Client: What surface of the target does the binder cover?

Consultant: A patch of a bacterial DUF7768 domain-containing protein, where exposed loops flank partly hydrophobic helices. The structures and binding effects discussed here are all computed, not measured.

Client: The target sequence is: MKPVYIAHPLRGNVDKNIESITAICEEIHEQGEVIPFSPIHAFGFVNPVGDQTLVMKYCLMLLLKAEELWVYGDWQQSEGCCIEVGYARSAGIPIKFMGGMMS

The starting antibody Fv, numbered sequentially along each chain, is: VH: EVQLVESGGGLVQPGGSLRLSCAASGFDVLIYGVHWVRQAPGKGLEWLGEIKAIVGYTDYADSVKGRFTISADTSKNTAYLQMNSLRAEDTAVYYCARLDDFFKYSMFLYWGQGTLVTVSS VL: DIQMTQSPSSLSASVGDRVTITCRASQDIYKELAWYQQKPGKAPKLLIYSASYLQSGVPSRFSGSGSGTDFTLTISSLQPEDFATYYCQQGSSGHFTFGQGTKVEIK

Here is the predicted structure of the unmutated complex.
Amino acid sequence: MKPVYIAHPLRGNVDKNIESITAICEEIHEQGEVIPFSPIHAFGFVNPVGDQTLVMKYCLMLLLKAEELWVYGDWQQSEGCCIEVGYARSAGIPIKFMGGMMS
Amino acid sequence: EVQLVESGGGLVQPGGSLRLSCAASGFDVLIYGVHWVRQAPGKGLEWLGEIKAIVGYTDYADSVKGRFTISADTSKNTAYLQMNSLRAEDTAVYYCARLDDFFKYSMFLYWGQGTLVTVSS
Amino acid sequence: DIQMTQSPSSLSASVGDRVTITCRASQDIYKELAWYQQKPGKAPKLLIYSASYLQSGVPSRFSGSGSGTDFTLTISSLQPEDFATYYCQQGSSGHFTFGQGTKVEIK
Repeated sequence: MKPVYIAHPLRGNVDKNIESITAICEEIHEQGEVIPFSPIHAFGFVNPVGDQTLVMKYCLMLLLKAEELWVYGDWQQSEGCCIEVGYARSAGIPIKFMGGMMS
Repeated sequence: EVQLVESGGGLVQPGGSLRLSCAASGFDVLIYGVHWVRQAPGKGLEWLGEIKAIVGYTDYADSVKGRFTISADTSKNTAYLQMNSLRAEDTAVYYCARLDDFFKYSMFLYWGQGTLVTVSS
Repeated sequence: DIQMTQSPSSLSASVGDRVTITCRASQDIYKELAWYQQKPGKAPKLLIYSASYLQSGVPSRFSGSGSGTDFTLTISSLQPEDFATYYCQQGSSGHFTFGQGTKVEIK
């Protein structure tokens, strides 16, 4: 089973976006075909006021260990998603754009 | 320290063109999106558009779409606003701005001091 | 685009007064609202984000509330440095939009 990094916007409606990415990860898990890794769930304990530069560094280091990047929602509106897409392109990690699923 | 400095404002005739620059320091224009916001004299704030250079994404307010173009030179850490077909209602102070450090909230934490563009015959 | 309507357009107040400014969105923007203060000749300064979170360095007399379409900025005891124009801004849509502003003047 290959590890897949799940990128999803947070800004615009933080609570709804968390609900959306949670539902997406639950569906991926139930299908049992890939290992879903969500940085939003993995680092939700970090204080959003501090250390966001460090959290982005963590996310990019983990992205580089994933076999694919799956991108959800209106990702071009999200700096976080754009950074993840940009680094995946540079690193040659395959990208799948899934659209606005589970919104 | 994050800083944004606009330049290139001045007097221009209707139908003319002008290019504004937004020199950034303390952050990488490649990483953080740069936004343009204007304010006509005695009026409120109007978002004009943005660039996310890392993926080549731009977006524009309907009021300027087709006339204004945002670009970036990441080697100079600078964003640009190319304004064409200028009209009197484009007279304003033009700000460049950046969203928060956290990639989470849609709020402009950093602003330049602005540059005045006057469109007058 | 989402329209943001502030009320009132201007007000006069004295030092020590409680000031309330409202902002209404044309559609549900959840909690994606920011408030800015702007003094003449200066760039806007962020006060409140996510409807109610106080930005670092902003005095605690400023507070924000609301969700959905109706939002309020409150200054509990107006100080001389608070005479300025205040703007709300929605962050729910990528085409960010601002309210028309509320000018707070000395009575």

In the first round, does light-chain Y49M reduce affinity? This framework tyrosine only grazes target Val49.

Consultant: No, it raises predicted affinity, so it becomes the incumbent, the design to beat. Met49 brushes target Pro48, and heavy-chain Ile31 gains target Tyr87. Such faint local contacts don't explain the improvement.

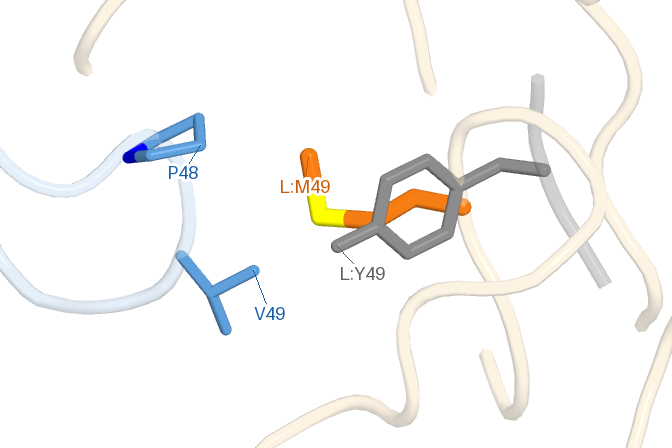
Light-chain Y49M near target Pro48 and Val49, with the old side chain gray, the new orange and target residues blue. Throughout, dashed lines are the polar contacts of just the one model drawn; the discussion ignores those that don't recur across predictions.

Client: Heavy-chain Lys104, in CDR-H3, rests against target Leu10. Is binding gained or reduced with K104G?

Consultant: Gained, in the prediction, and the incumbent now carries both mutations. Gly104 skims target Leu10, Arg11 and Val14, while heavy-chain Arg98 gains a salt bridge to target Asp51. Removing a long, charged side chain may let the loop settle.

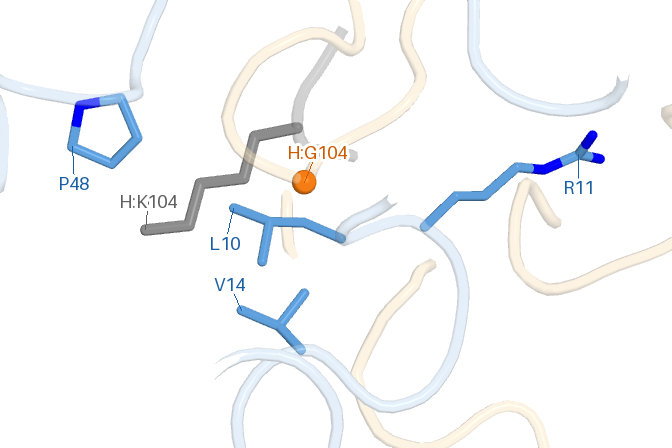
Heavy-chain K104G near target Leu10, Arg11 and Val14.

Client: Heavy-chain Phe102 contacts target Met56 and Cys59. Would dropping F102W from the panel mean missing a better binder?

Consultant: No, it's predicted to bind about the same, so the incumbent stays. Tryptophan keeps those contacts and adds target Pro39, Ile40 and Val55. Evidently more contact needn't mean a better fit.

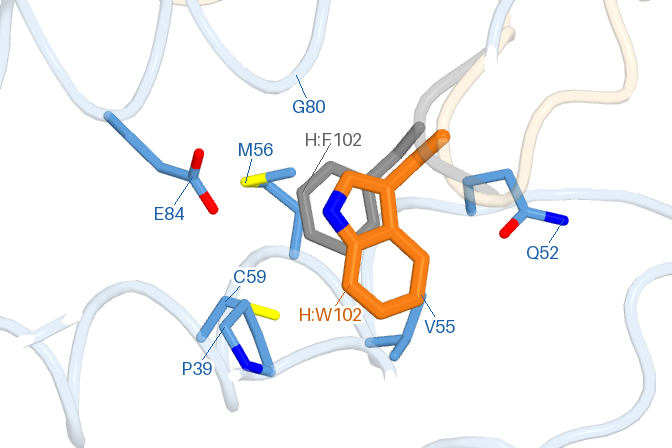
Heavy-chain F102W near target Pro39, Val55, Met56 and Cys59.

Client: The backbone of light-chain Gly94, in CDR-L3, hydrogen-bonds to target Arg11. Does G94S reduce affinity?

Consultant: No, it leaves predicted affinity about as is. Serine bonds to target Gln77 instead. Target Arg11 also loses light-chain Gly91 but pairs with heavy-chain Asp101, probably an even trade. Glycine stays.

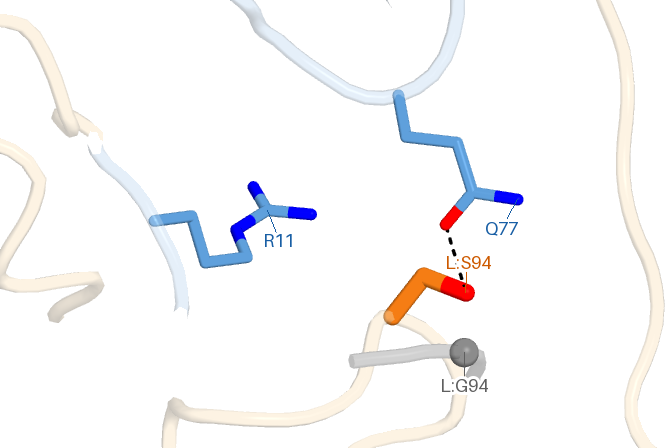
Light-chain G94S near target Arg11 and Gln77.

Client: Back at heavy-chain Phe102, against target Met56 and Cys59, is binding gained or reduced with F102I?

Consultant: Neither; modelled binding is essentially unchanged. Isoleucine keeps target Met56 and loses Cys59, but meets Gln52, including through a backbone hydrogen bond that may compensate. Phenylalanine remains.

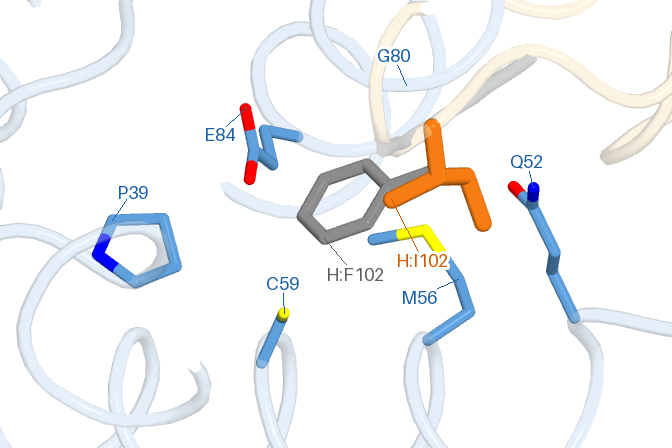
Heavy-chain F102I near target Gln52, Met56 and Cys59.

Client: I'm tempted to drop heavy-chain M107S, since the methionine lies against target Gly50. Would I miss a better binder?

Consultant: No, expect similar binding, so methionine stays. Serine makes no lasting target contact, while light-chain Tyr53 picks up target Pro48. Methionine's contact seems minor or replaceable.

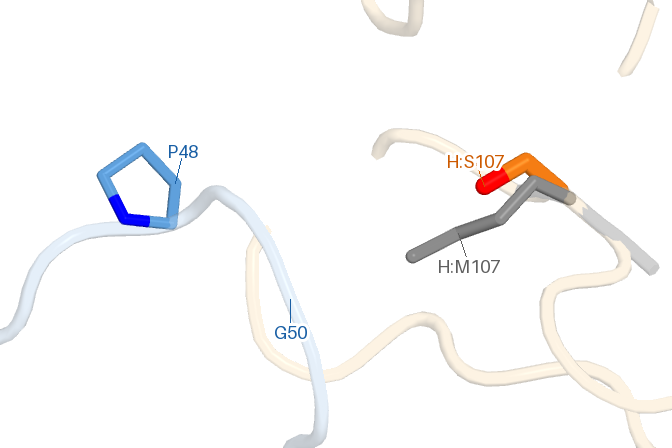
Heavy-chain M107S near target Pro48 and Gly50.

Client: Light-chain Ser92 sits lightly against target Arg11 and Gly12. Does S92A reduce affinity?

Consultant: No, computed affinity holds about level, and serine is retained. Alanine grazes the same residues. Light-chain backbone bonds to target Arg11 disappear, perhaps offset by new salt bridges from heavy-chain Lys52 and Asp101 to target Glu79 and Arg11, respectively.

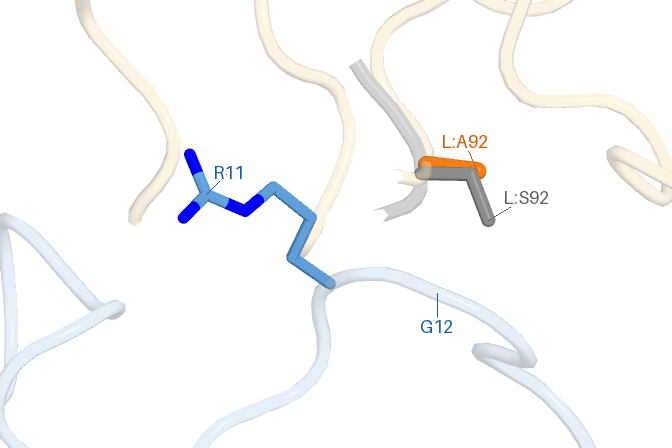
Light-chain S92A near target Arg11 and Gly12.

Client: Heavy-chain Phe103 touches target Pro48 and Val55. Is binding gained or reduced with F103W?

Consultant: Gained, by prediction, and it joins the incumbent. Tryptophan keeps both, reaches target Ile40, Phe43 and Cys59, and makes a backbone hydrogen bond to Gln52. The larger ring probably fills this hydrophobic recess better. Nearby, heavy-chain Ile31 gains target Met56, and heavy-chain Tyr32 bonds to target Thr53.

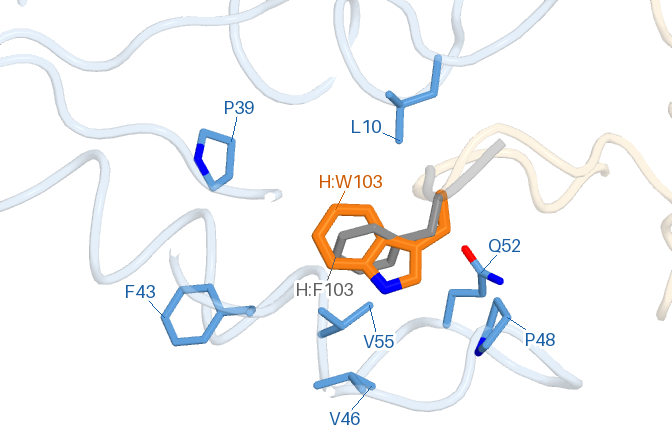
Heavy-chain F103W near target Phe43, Pro48, Gln52 and Val55.

Client: Heavy-chain Gly104 just skims target Leu10, Arg11 and Val14. Would skipping the reversion G104K mean missing a better binder?

Consultant: No, drop it; predicted binding declines sharply. Lysine presses against target Leu10, Val14 and Pro48, the binder shifts position, and those new heavy-chain Ile31 and Tyr32 contacts vanish. Both comparisons suggest lysine fits poorly here.

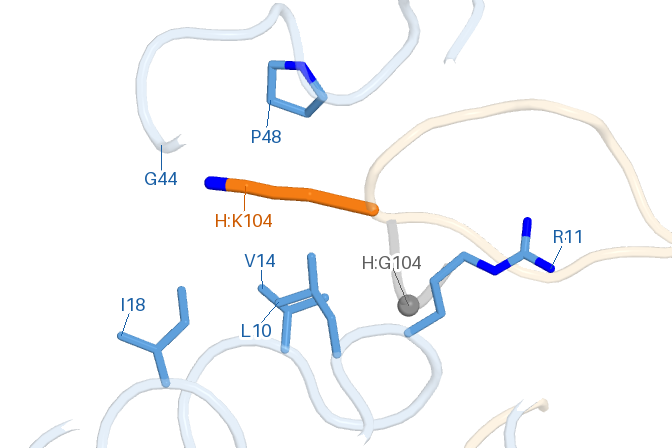
Heavy-chain G104K near target Leu10, Val14 and Pro48, with the old binder overlaid on the new pose.

Client: Heavy-chain Val55, in CDR-H2, nestles against target Trp75, Cys82 and Val85. Does V55Q reduce affinity?

Consultant: Yes, it greatly reduces predicted affinity, so valine stays. Glutamine keeps target Trp75 and Cys82 but loses Val85. A longer, polar side chain probably suits this nonpolar patch badly.

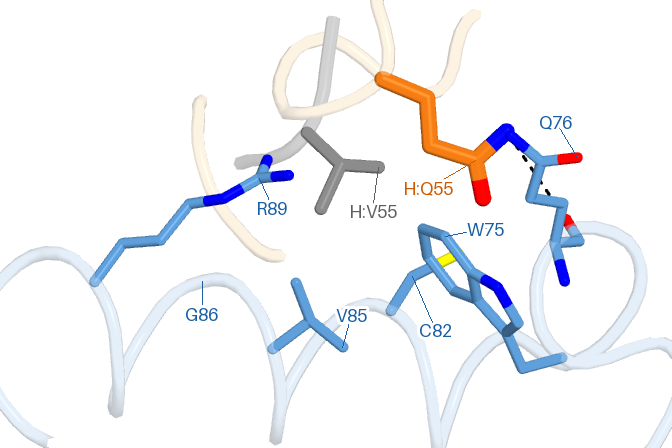
Heavy-chain V55Q near target Trp75, Cys82 and Val85.

Client: Neighboring heavy-chain Ile54 covers target Cys82, Ile83 and Gly86. Is binding gained or reduced with I54F?

Consultant: Neither; it's modelled as about equal, and isoleucine remains. Phenylalanine exchanges target Cys82 for Tyr87, apparently swapping one hydrophobic contact for another along the helix.

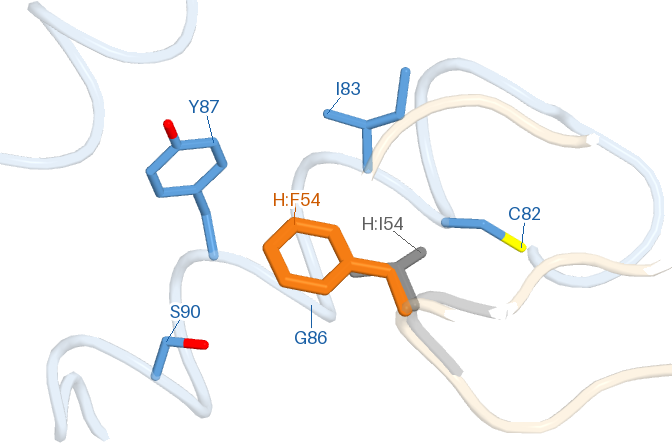
Heavy-chain I54F near target Cys82, Ile83, Gly86 and Tyr87.

Client: Heavy-chain Phe102 now touches target Val55, Met56, Cys59, Gly80 and Glu84, with a backbone bond to Gln52. Would dropping F102L cost me a better binder?

Consultant: No, drop it; expected binding declines. Leucine keeps the bond but loses target Cys59, Gly80 and Glu84. Isoleucine was tolerated earlier, so the ring may matter more alongside heavy-chain Trp103.

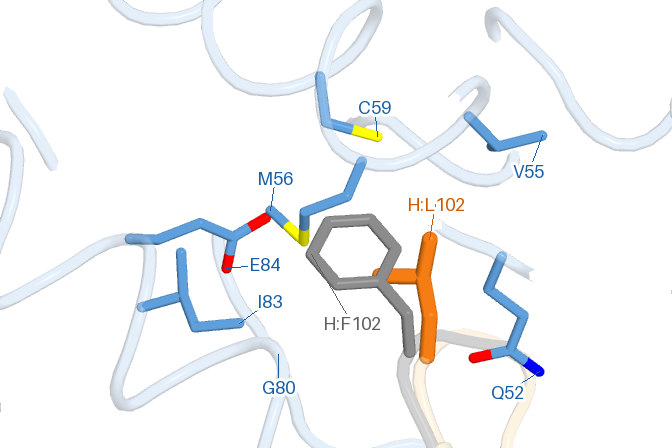
Heavy-chain F102L near target Gln52, Met56, Cys59 and Glu84.

Client: Does heavy-chain V55I reduce affinity? The valine still meets target Trp75, Cys82 and Val85.

Consultant: Yes, it reduces computed affinity, so the incumbent stands. Of those, isoleucine keeps only Cys82. It is hydrophobic too, so size and shape likely matter as well as polarity.

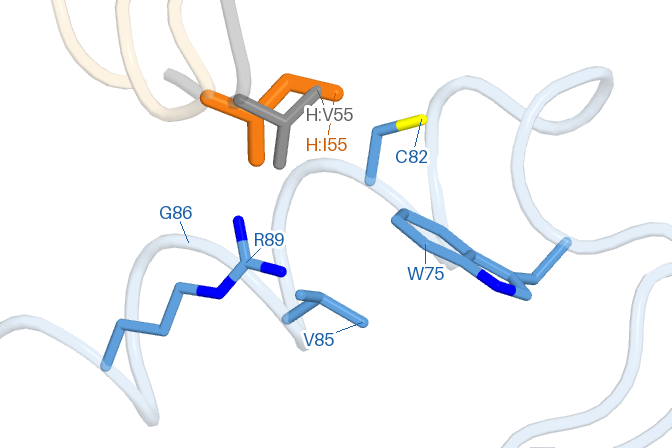
Heavy-chain V55I near target Trp75, Cys82 and Val85.

Client: Is binding gained or reduced with heavy-chain F102W in this incumbent, where phenylalanine spans target Gln52, Val55, Met56, Cys59, Gly80 and Glu84?

Consultant: Reduced, the prediction says, so phenylalanine stays. Tryptophan leaves target Met56, Gly80 and Glu84 for Ile40 and Phe43, which heavy-chain Trp103 occupies in the incumbent. Competition for that space could explain why a once-neutral mutation now hurts.

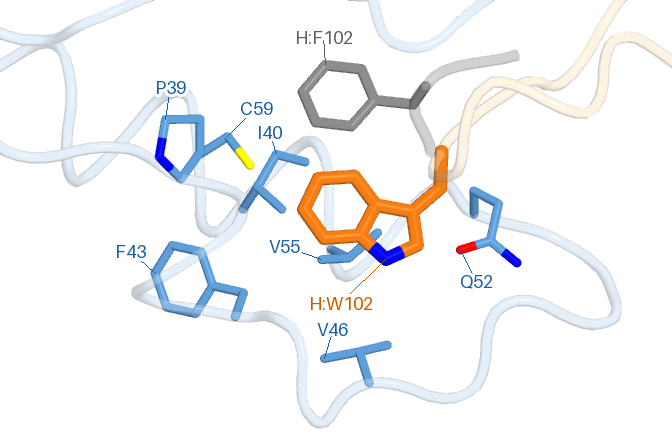
Heavy-chain F102W near target Ile40, Phe43, Val55 and Cys59.

Client: I'm tempted to drop heavy-chain V55E, given valine's contacts with target Trp75, Cys82 and Val85. Would I miss a better binder?

Consultant: No, drop it; predicted binding declines. Glutamate keeps target Trp75 and Cys82 but, like glutamine and isoleucine, loses Val85. Valine's compact shape seems important, though the contacts don't explain why glutamine fares worst.

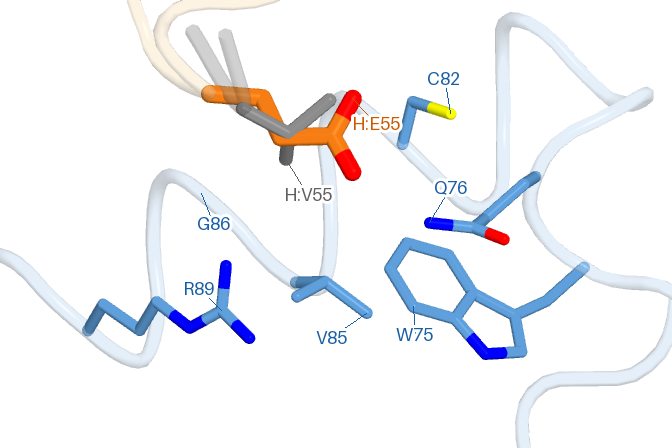
Heavy-chain V55E near target Trp75, Cys82 and Val85.

Client: Which design is best overall?

Consultant: The one with light-chain Y49M and heavy-chain K104G+F103W. It is predicted to bind far better than the start, with a confidently modelled interface.

Its sequence is: VH: EVQLVESGGGLVQPGGSLRLSCAASGFDVLIYGVHWVRQAPGKGLEWLGEIKAIVGYTDYADSVKGRFTISADTSKNTAYLQMNSLRAEDTAVYYCARLDDFWGYSMFLYWGQGTLVTVSS VL: DIQMTQSPSSLSASVGDRVTITCRASQDIYKELAWYQQKPGKAPKLLIMSASYLQSGVPSRFSGSGSGTDFTLTISSLQPEDFATYYCQQGSSGHFTFGQGTKVEIK

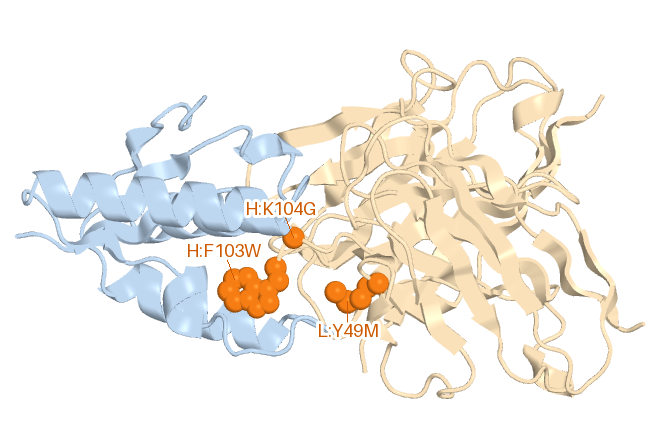
The final complex, with the target pale blue, the binder pale orange and mutated side chains as orange spheres.

Client: So what does this target want?

Consultant: The predictions favor fitted hydrophobic side chains. On the heavy chain, that means Trp103 against target Ile40 and Phe43, Phe102 against target Met56 and Cys59, and tiny Gly104 beside them. Compact heavy-chain Val55 suits target Trp75, Cys82 and Val85, while heavy-chain position 54 accepts isoleucine or phenylalanine. Light-chain position 49 prefers methionine to tyrosine.

Polar contacts surround this core, though their individual worth is uncertain: heavy-chain Arg98 with target Asp51, heavy-chain His35 with target Glu79, and the CDR-L3 backbone with target Arg11.

On the heavy chain, the predictions argue against lysine at 104, larger or polar residues at 55, and leucine or a second tryptophan at 102 once Trp103 is present.